Substitutions in a nanobody directed at a Bacteroidota ketosteroid isomerase homolog

Target sequence, possibly a single domain of the protein: MKKIIYTAKVLVILILSSISSYAQQFNGNRDDIDVILKNTAQFSAYVMASDYQGISNSYTADAKIFPNKSNILSGDSIIEYWTLPEGISTPYHKIRQEEITIVGNTAYDYGYYEGKTKHKDGRISTWAGKYVIVWKKVDADWKMYLDIWNSTPQQSLP

Starting nanobody (VHH) sequence: QVQLVESGGGLVQAGGSLRLSCAASESTSGVIKMGWFRQAPGPEREFVATISLSDGGTYYRNSVKGRFTISRDNAKNTVYLQMNNMKPEDTAVYYCAAIELPPDNPGDRLYYWGQGTQVTVSS

Predicted starting complex, target first:
Amino acid sequence: MKKIIYTAKVLVILILSSISSYAQQFNGNRDDIDVILKNTAQFSAYVMASDYQGISNSYTADAKIFPNKSNILSGDSIIEYWTLPEGISTPYHKIRQEEITIVGNTAYDYGYYEGKTKHKDGRISTWAGKYVIVWKKVDADWKMYLDIWNSTPQQSLP
Amino acid sequence: QVQLVESGGGLVQAGGSLRLSCAASESTSGVIKMGWFRQAPGPEREFVATISLSDGGTYYRNSVKGRFTISRDNAKNTVYLQMNNMKPEDTAVYYCAAIELPPDNPGDRLYYWGQGTQVTVSS
């Protein structure tokens, strides 16, 4: 009986350890988090579709973005930043949250991103990085208010 | 490195017109867009207009649509901003910009700036 109990405890610890090593942290109202997760996936879809109006509408009217080696950009500068010339596109874009914390009508969100650029000559470039986004609740929706990112060291992608 | 030289700024009365030009002193290889940003007193530099170097597509700040026109000559090393029906809120230092996709991280942008030219619209 004692040996069976120890074996079951070890098995549970290993299972919990595996789950814990992969778990994202979402702190706050579930409905609000679900909207943020949906809007994050929609943002990546807009990027991959070159839907620059959809991208712009994902931000609050007073939003700021913080591109690397650039001034802080706001307003119409945000849609200009995302707009690529014809023949250049982003066929792959993904955001993976590590943690979201809701505090009233504000959310703090950080994680990692990756994407691919298709150049005019057909060449594909892969990129990855990390971000922090501050979200604001606007009516029943959530939009990005502050968005900062920078690249991570180059990683092997399959 | 791309170096940019702006010209054409100055003082104009409300309702008047000015034309800015920006010459690139070196090859624009790797540059995807050129255009104009402006900075009124304060920390922020705001987008005004850009033009794609590959397809000629133009993009404008909403407050200048219909009043400002960006263009590029056949040499492709010079861009122009025609500013018509100017308003006091257009008063700013105007900066020419060239925008490149960084070779090692094309998910980002690399901005090259001119020195700026003052535009003042009197009421």
């Amino acid at each position: 009986m004692k040996k069976i109990i120890y074996t079951a405890k070890v098995l549970v610890i290993l299972i919990l350890s595996s789950i814990s090593s992969y778990a994202q942290q979402f702190n706050g109202n579930r409905d609000d988090i679900d909207v943020i997760l949906k809007n994050t996936a929609q943002f990546s879809a807009y990027v991959m579709a070159s839907d620059y109006q959809g991208i712009s509408n994902s931000y609050t009217a007073d939003a700021k973005i913080f591109p690397n080696k650039s001034n802080i950009l706001s307003g119409d500068s945000i849609i200009e930043y995302w707009t690529l010339p014809e023949g250049i596109s982003t066929p792959y874009h993904k955001i993976r949250q590590e943690e979201i914390t809701i505090v009233g009508n504000t959310a703090y969100d950080y994680g990692y991103y990756e994407g691919k650029t298709k150049h005019k000559d057909g060449r594909i470039s892969t990129w990855a990085g990390k971000y922090v986004i501050v979200w604001k609740k606007v009516d029943a929706d959530w939009k990005m208010y502050l968005d900062i990112w920078n690249s991570t060291p180059q990683q092997s992608l399959p | 490195q791309v170096q940019l030289v702006e010209s054409g700024g100055g003082l104009v009365q409300a309702g008047g017109s000015l034309r800015l030009s920006c010459a690139a002193s070196e090859s624009t290889s790797g540059v995807i867009k050129m255009g104009w940003f402006r900075q009124a007193p304060g920390p922020e530099r705001e987008f005004v207009a850009t033009i794609s170097l590959s397809d000629g597509g133009t993009y404008y700040r909403n407050s200048v649509k219909g009043r400002f026109t960006i263009s590029r000559d056949n040499a492709k090393n010079t861009v122009y901003l025609q500013m018509n029906n100017m308003k006091p809120e257009d008063t700013a230092v105007y900066y020419c910009a060239a925008i490149e996709l960084p070779p090692d991280n094309p998910g980002d942008r690399l901005y090259y700036w001119g020195q700026g030219t003052q535009v003042t619209v009197s009421s």

Residues were numbered sequentially along each chain. The site centered on target residues Asp76 to Ile88, a helix and its following loop. The binder's framework met the helix, CDR1 and CDR2 lay along the loop, and CDR3 reached target Ser70, Tyr81 and a patch around Trp127. All structures and binding effects were computational predictions, and none was measured. Each design was built on and compared with the reference, the best sequence so far, initially the starting nanobody.

Under p.Leu110Lys and p.Tyr111Phe in CDR3, the predicted affinity of design 1 moved downward. Leu110 had grazed target Lys69, and Tyr111 had rested on target Ser70. The variant could not be placed confidently, so its contacts were unknown, although a new lysine beside Lys69 could have caused repulsion.

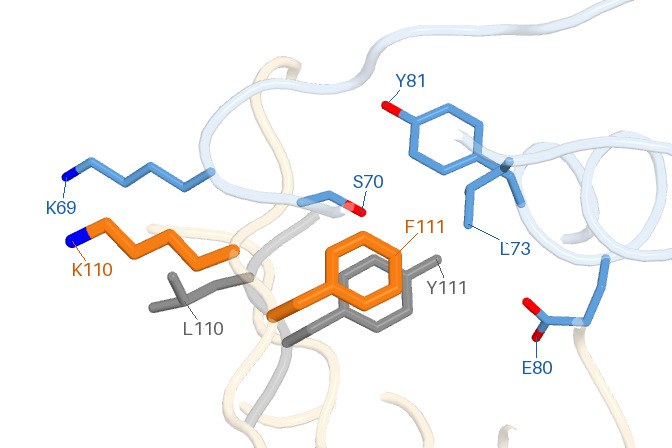
Binder p.Leu110Lys and p.Tyr111Phe near target Lys69, Ser70 and Tyr81, with old side chains gray, new ones orange and target residues blue. Throughout, dashed lines are the polar contacts of just the one model drawn; the discussion ignores those that don't recur across predictions.

In design 2, p.Asn105Phe and p.Arg109Met in CDR3 pushed predicted binding sharply downward. Asn105 had lightly touched target Trp127 and Ser151, while Arg109 had packed against target Tyr81 and hydrogen-bonded to its backbone. No reliable pose emerged. Methionine cannot donate that side-chain bond, a plausible cost that was inseparable from the bulk added at 105.

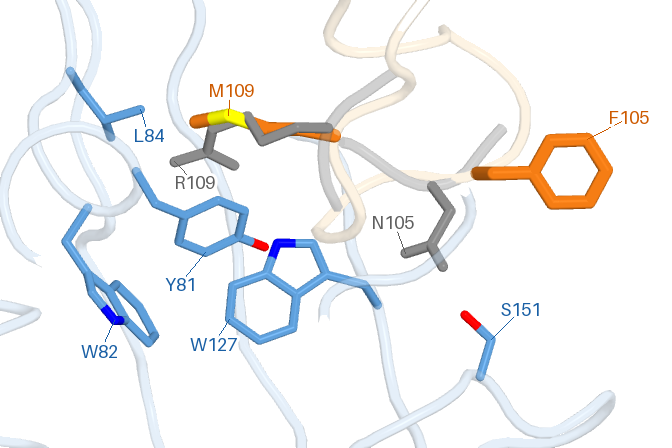
Binder p.Asn105Phe and p.Arg109Met near target Tyr81, Trp127 and Ser151.

Bearing p.Leu110Ile and p.Tyr111Gln, design 3 was predicted to bind much less strongly. Its placement was uncertain. Removing the ring that had lain against target Ser70 may have mattered, as may the altered branching beside target Lys69.

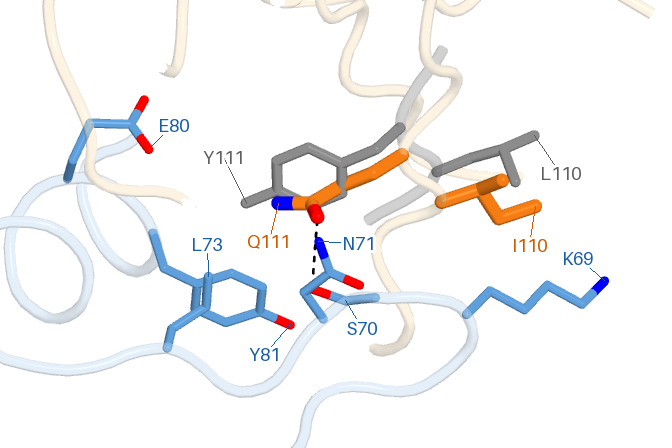
Binder p.Leu110Ile and p.Tyr111Gln near target Lys69, Ser70 and Tyr81.

With p.Asp55Leu in CDR2 and p.Tyr111Lys in CDR3, the computed affinity of design 4 fell steeply. Asp55 had hydrogen-bonded to the backbone of target Glu86, despite their like charges. Leucine could not retain that bond, and lysine removed the ring at 111, but without a dependable pose both explanations remained tentative.

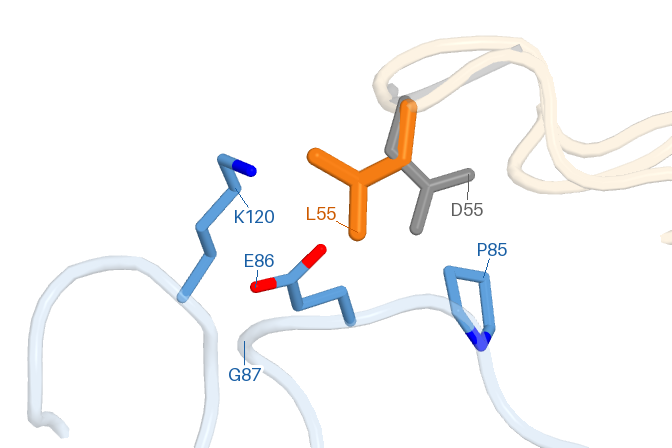
Binder p.Asp55Leu near target Pro85, Glu86 and Lys120, with the variant laid onto the reference pose.

In design 5, p.Leu101Met and p.Gly107Ala in CDR3 lowered predicted binding. Leu101 had packed against target Ile88, and Gly107 had skimmed target Tyr81, Thr117 and Trp127. The new complex was poorly defined. Even a methyl group might have crowded position 107 or restricted the loop's backbone.

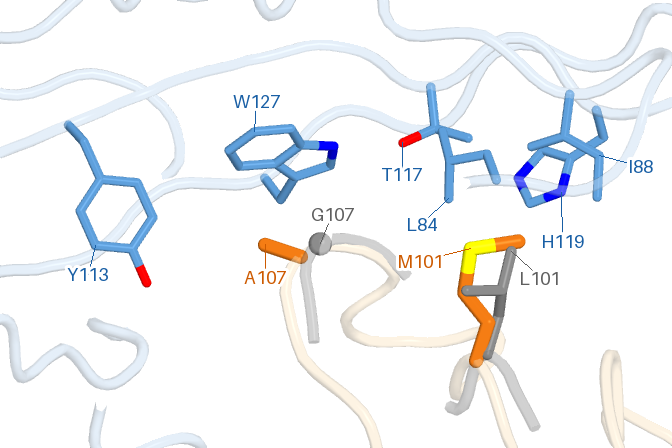
Binder p.Leu101Met and p.Gly107Ala near target Ile88, Thr117 and Trp127.

Carrying p.Asn105Ser and p.Asp108Asn in CDR3, design 6 was expected to bind far more weakly. Asn105 had only brushed target Trp127 and Ser151, and Asp108 target Asn68, Tyr81 and Trp149. No trustworthy pose was obtained, and these light contacts did not explain so large a loss.

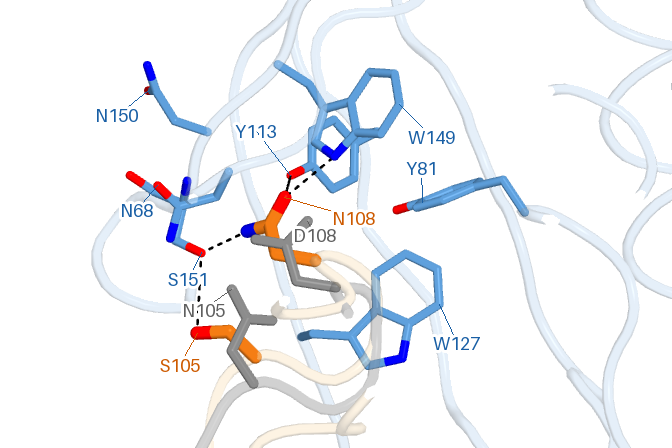
Binder p.Asn105Ser and p.Asp108Asn near target Asn68, Trp149 and Ser151.

Under p.Pro102Asp and p.Tyr111Phe in CDR3, the predicted affinity of design 7 moved sharply upward. Pro102 had made no persistent contact, whereas Asp102 just reached target Lys69, a complementary charge. Phe111 kept the packing on target Ser70 and extended it to Tyr81, and binder Asn105 gained a hydrogen bond to target Ser151. Replacing proline may also have let the loop settle differently. Neither substitution was tested alone, and both were carried into the new reference.

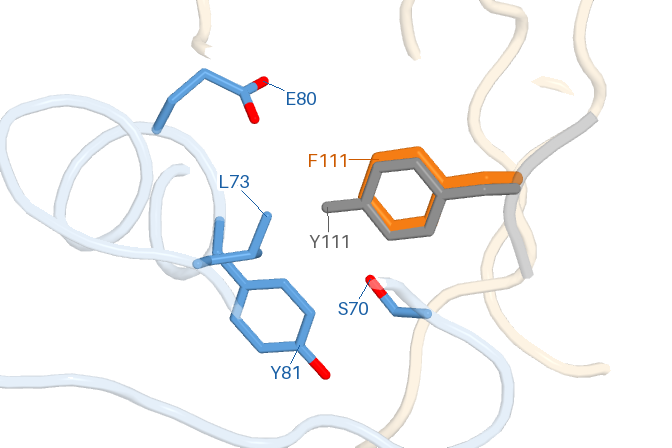
Binder p.Tyr111Phe near target Ser70, Leu73, Glu80 and Tyr81.

In design 8, p.Asp55His in CDR2 and p.Ile99His in CDR3 drove modelled binding far downward. His55 still lay against target Glu86 but lacked the backbone hydrogen bond, while His99, like isoleucine, only grazed target Glu80. Binder Leu101 gained packing on target Ile88, but binder Ser52 and Ser54 lost theirs on target Pro85 and Lys120. Relieving the like-charge pairing apparently did not compensate for a loosened CDR2.

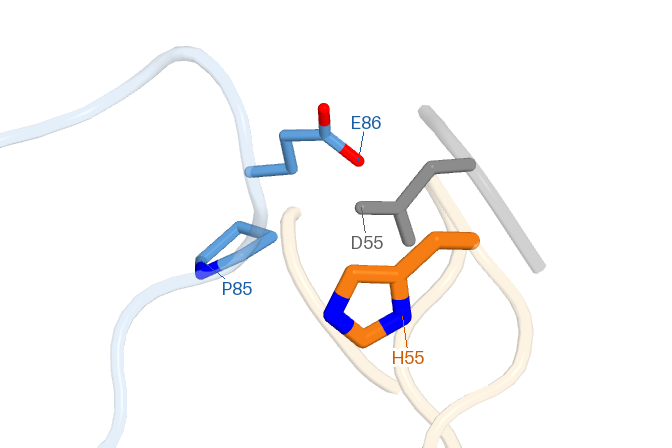
Binder p.Asp55His beside target Pro85 and Glu86.

Bearing p.Asp108Asn and p.Phe111Leu, design 9 was predicted to bind much less strongly. Asn108 kept the hydrogen bond to target Trp149 that aspartate made in the reference and added one to target Ser151. Binder Asn105 and Arg109 also gained contacts, with target Trp127 and Ala128 and with Tyr81, respectively. Leu111, however, merely brushed target Ser70 and Tyr81, where the ring had packed. The extra hydrogen bonds evidently did not offset the loss of the ring, the charge at 108, or both.

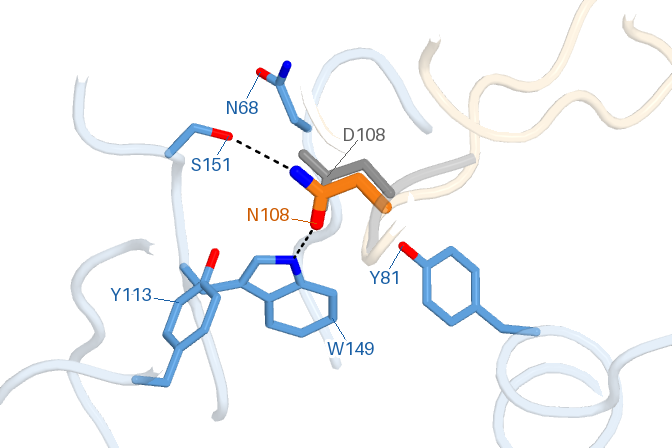
Binder p.Asp108Asn near target Asn68, Trp149 and Ser151.

With p.Ser52Met in CDR2 and p.Asp102Glu in CDR3, the computed affinity of design 10 declined. Met52 spread the packing from target Pro85 to Thr83 and Leu84, and Glu102 lightly touched target Asn68 as well as Lys69. These broader contacts did not account for the decline.

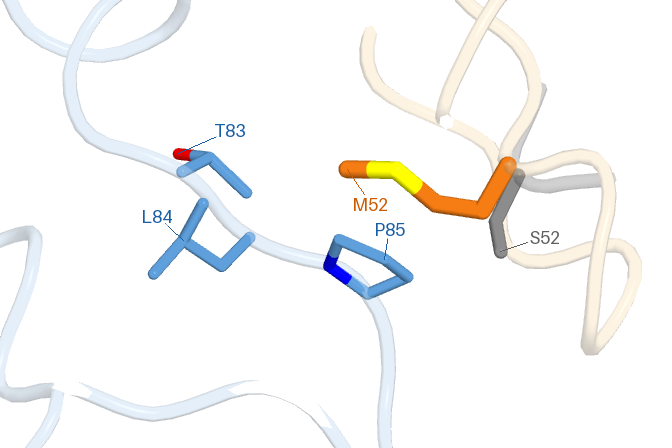
Binder p.Ser52Met beside target Thr83, Leu84 and Pro85.

In design 11, p.Ser52Phe and p.Arg109His pushed predicted binding downward. Phe52 covered the same target residues as methionine had, while binder Asp55 lost its packing on target Glu86. His109 stayed against target Tyr81 without the backbone hydrogen bond. Arginine's reach may have been needed there, and bulk at 52 may have disturbed CDR2.

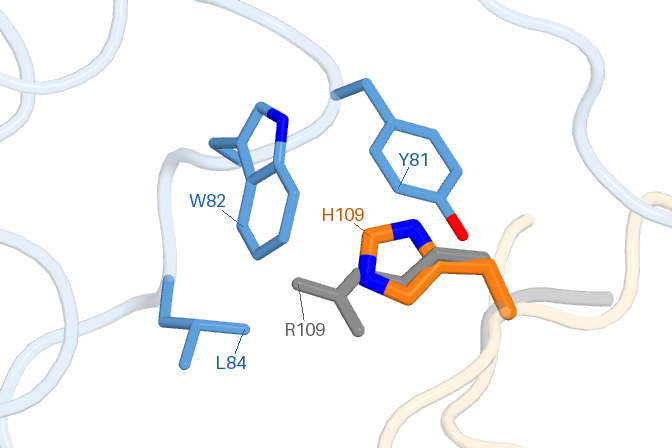
Binder p.Arg109His near target Tyr81, Trp82 and Leu84.

Carrying p.Tyr59Val in CDR2 and p.Phe111Leu, design 12 was expected to bind less strongly. Tyr59 had no stable contact in this reference, and valine only skimmed target Thr83. Leu111 lost the packing on target Ser70 and Tyr81. Binder Asp55 also ceased to pack on target Glu86, and the bond from binder Asn105 to target Ser151 disappeared. This again suggested a preference for a ring at 111.

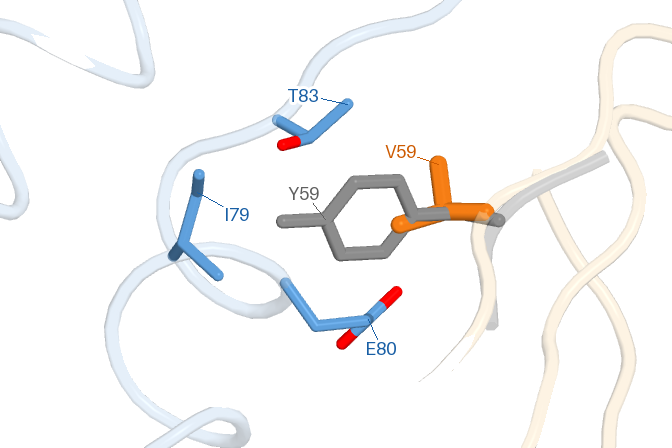
Binder p.Tyr59Val near target Ile79, Glu80 and Thr83.

Under p.Glu100Met and p.Phe111Tyr in CDR3, the predicted affinity of design 13 moved upward. Neither residue at 100 touched the target consistently. The restored Tyr111 packed on target Ser70 but not Tyr81, and binder Asp108 gained a hydrogen bond to target Asn68. Direct contacts explained little, so an indirect effect on loop shape or charge was possible. This design became the reference, retaining Asp102.

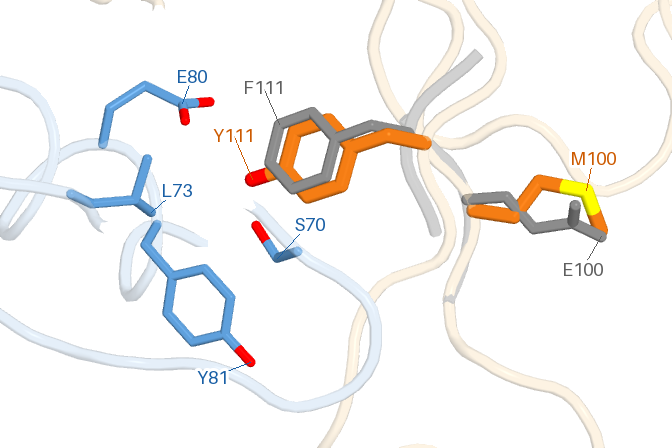
Binder p.Glu100Met and p.Phe111Tyr with target Ser70, Glu80 and Tyr81.

In design 14, p.Leu101Asn and p.Gly107Glu sent computed binding steeply downward. Asn101 kept leucine's light contacts with target Leu84 and Ile88 but not those with Thr117 and His119. Glu107 hydrogen-bonded to target Tyr113 and, through its backbone, to Tyr81, and packed against Tyr113 and Trp127. Binder Pro106, however, lost its packing on target His119. A charge among aromatic rings and a polar group beside aliphatic residues may both have been costly.

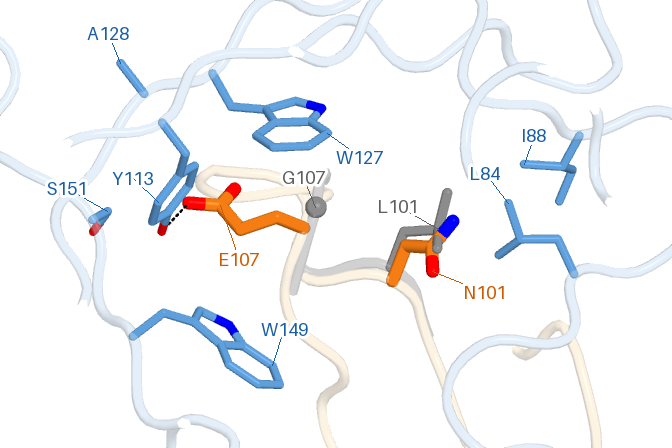
Binder p.Leu101Asn and p.Gly107Glu near target Leu84, Ile88, Tyr113 and Trp127.

Bearing p.Ile32Trp in CDR1 and p.Thr50Asn in CDR2, design 15 was predicted to bind far less strongly. Ile32 had packed on target Pro85 and Ile88, whereas tryptophan lay over Thr83, Leu84 and Pro85. Asn50 exchanged packing on target Glu80 for a hydrogen bond. Binder Tyr111 also bonded to Glu80, and binder Leu101 packed on target Ile88. Yet binder Ser52, Ser54 and Asp55 lost their packing or backbone bond at target Pro85, Lys120 and Glu86, respectively, suggesting that the large ring had displaced CDR2.

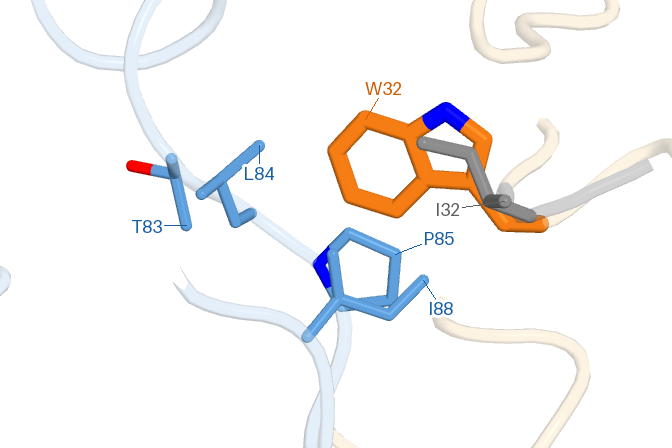
Binder p.Ile32Trp near target Thr83, Leu84, Pro85 and Ile88.

With p.Leu101His and p.Arg109Ser, the modelled affinity of design 16 dropped sharply. The variant had no well-defined pose. Serine was probably too short to reproduce arginine's packing and backbone bond at target Tyr81, and histidine brought polarity near target Leu84 and Ile88.

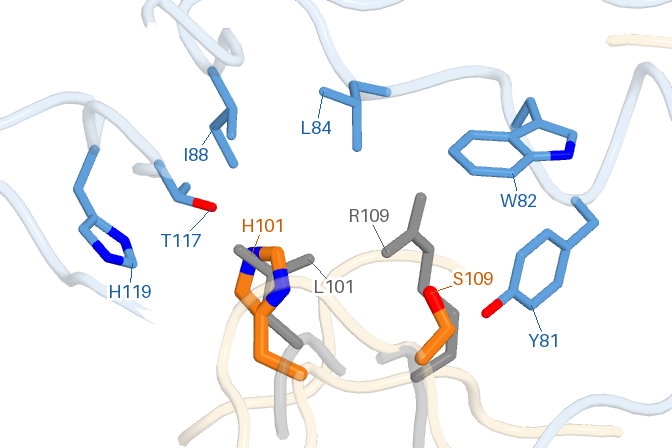
Binder p.Leu101His and p.Arg109Ser near target Tyr81, Leu84 and Ile88.

Design 13 was the best overall, with a confidently modelled interface and much stronger predicted binding than the starting nanobody. It differed from the start only by p.Glu100Met and p.Pro102Asp, and in its final model Asp102 formed a salt bridge with target Lys69.

Final sequence: QVQLVESGGGLVQAGGSLRLSCAASESTSGVIKMGWFRQAPGPEREFVATISLSDGGTYYRNSVKGRFTISRDNAKNTVYLQMNNMKPEDTAVYYCAAIMLDPDNPGDRLYYWGQGTQVTVSS

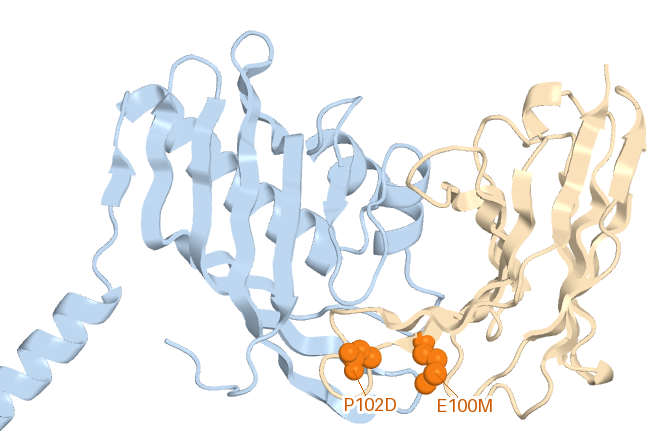
The final complex, with the target pale blue, the binder pale orange and side chains differing from the start as orange spheres.

Because substitutions were paired, preferences at single positions remained inferences. In CDR3, the predictions favored aspartate at 102 facing target Lys69, Asn105 bonding to target Ser151, and Asp108 bonding to target Asn68 and Trp149. They also favored Arg109 reaching the backbone of target Tyr81, an aromatic ring at 111 against target Ser70, leucine at 101 and 110, and glycine at 107. Methionine at 100 accompanied a gain without contacting the target. Along the target's Pro85 loop, they favored the binder's compact Ile32 and Ser52, with Asp55 bonding to the Glu86 backbone.

Other contacts came from binder positions that were never varied: Lys33 and Glu44 formed salt bridges with target Glu80 and Lys64, Phe47 and Asn62 held the helix, and Pro106 lay on the Trp127 patch. The predictions disfavored designs with added bulk at 32, 52 or 107, polar residues at 101, or loss of Asp55, Asp108, Arg109 or the ring at 111, even when new contacts appeared.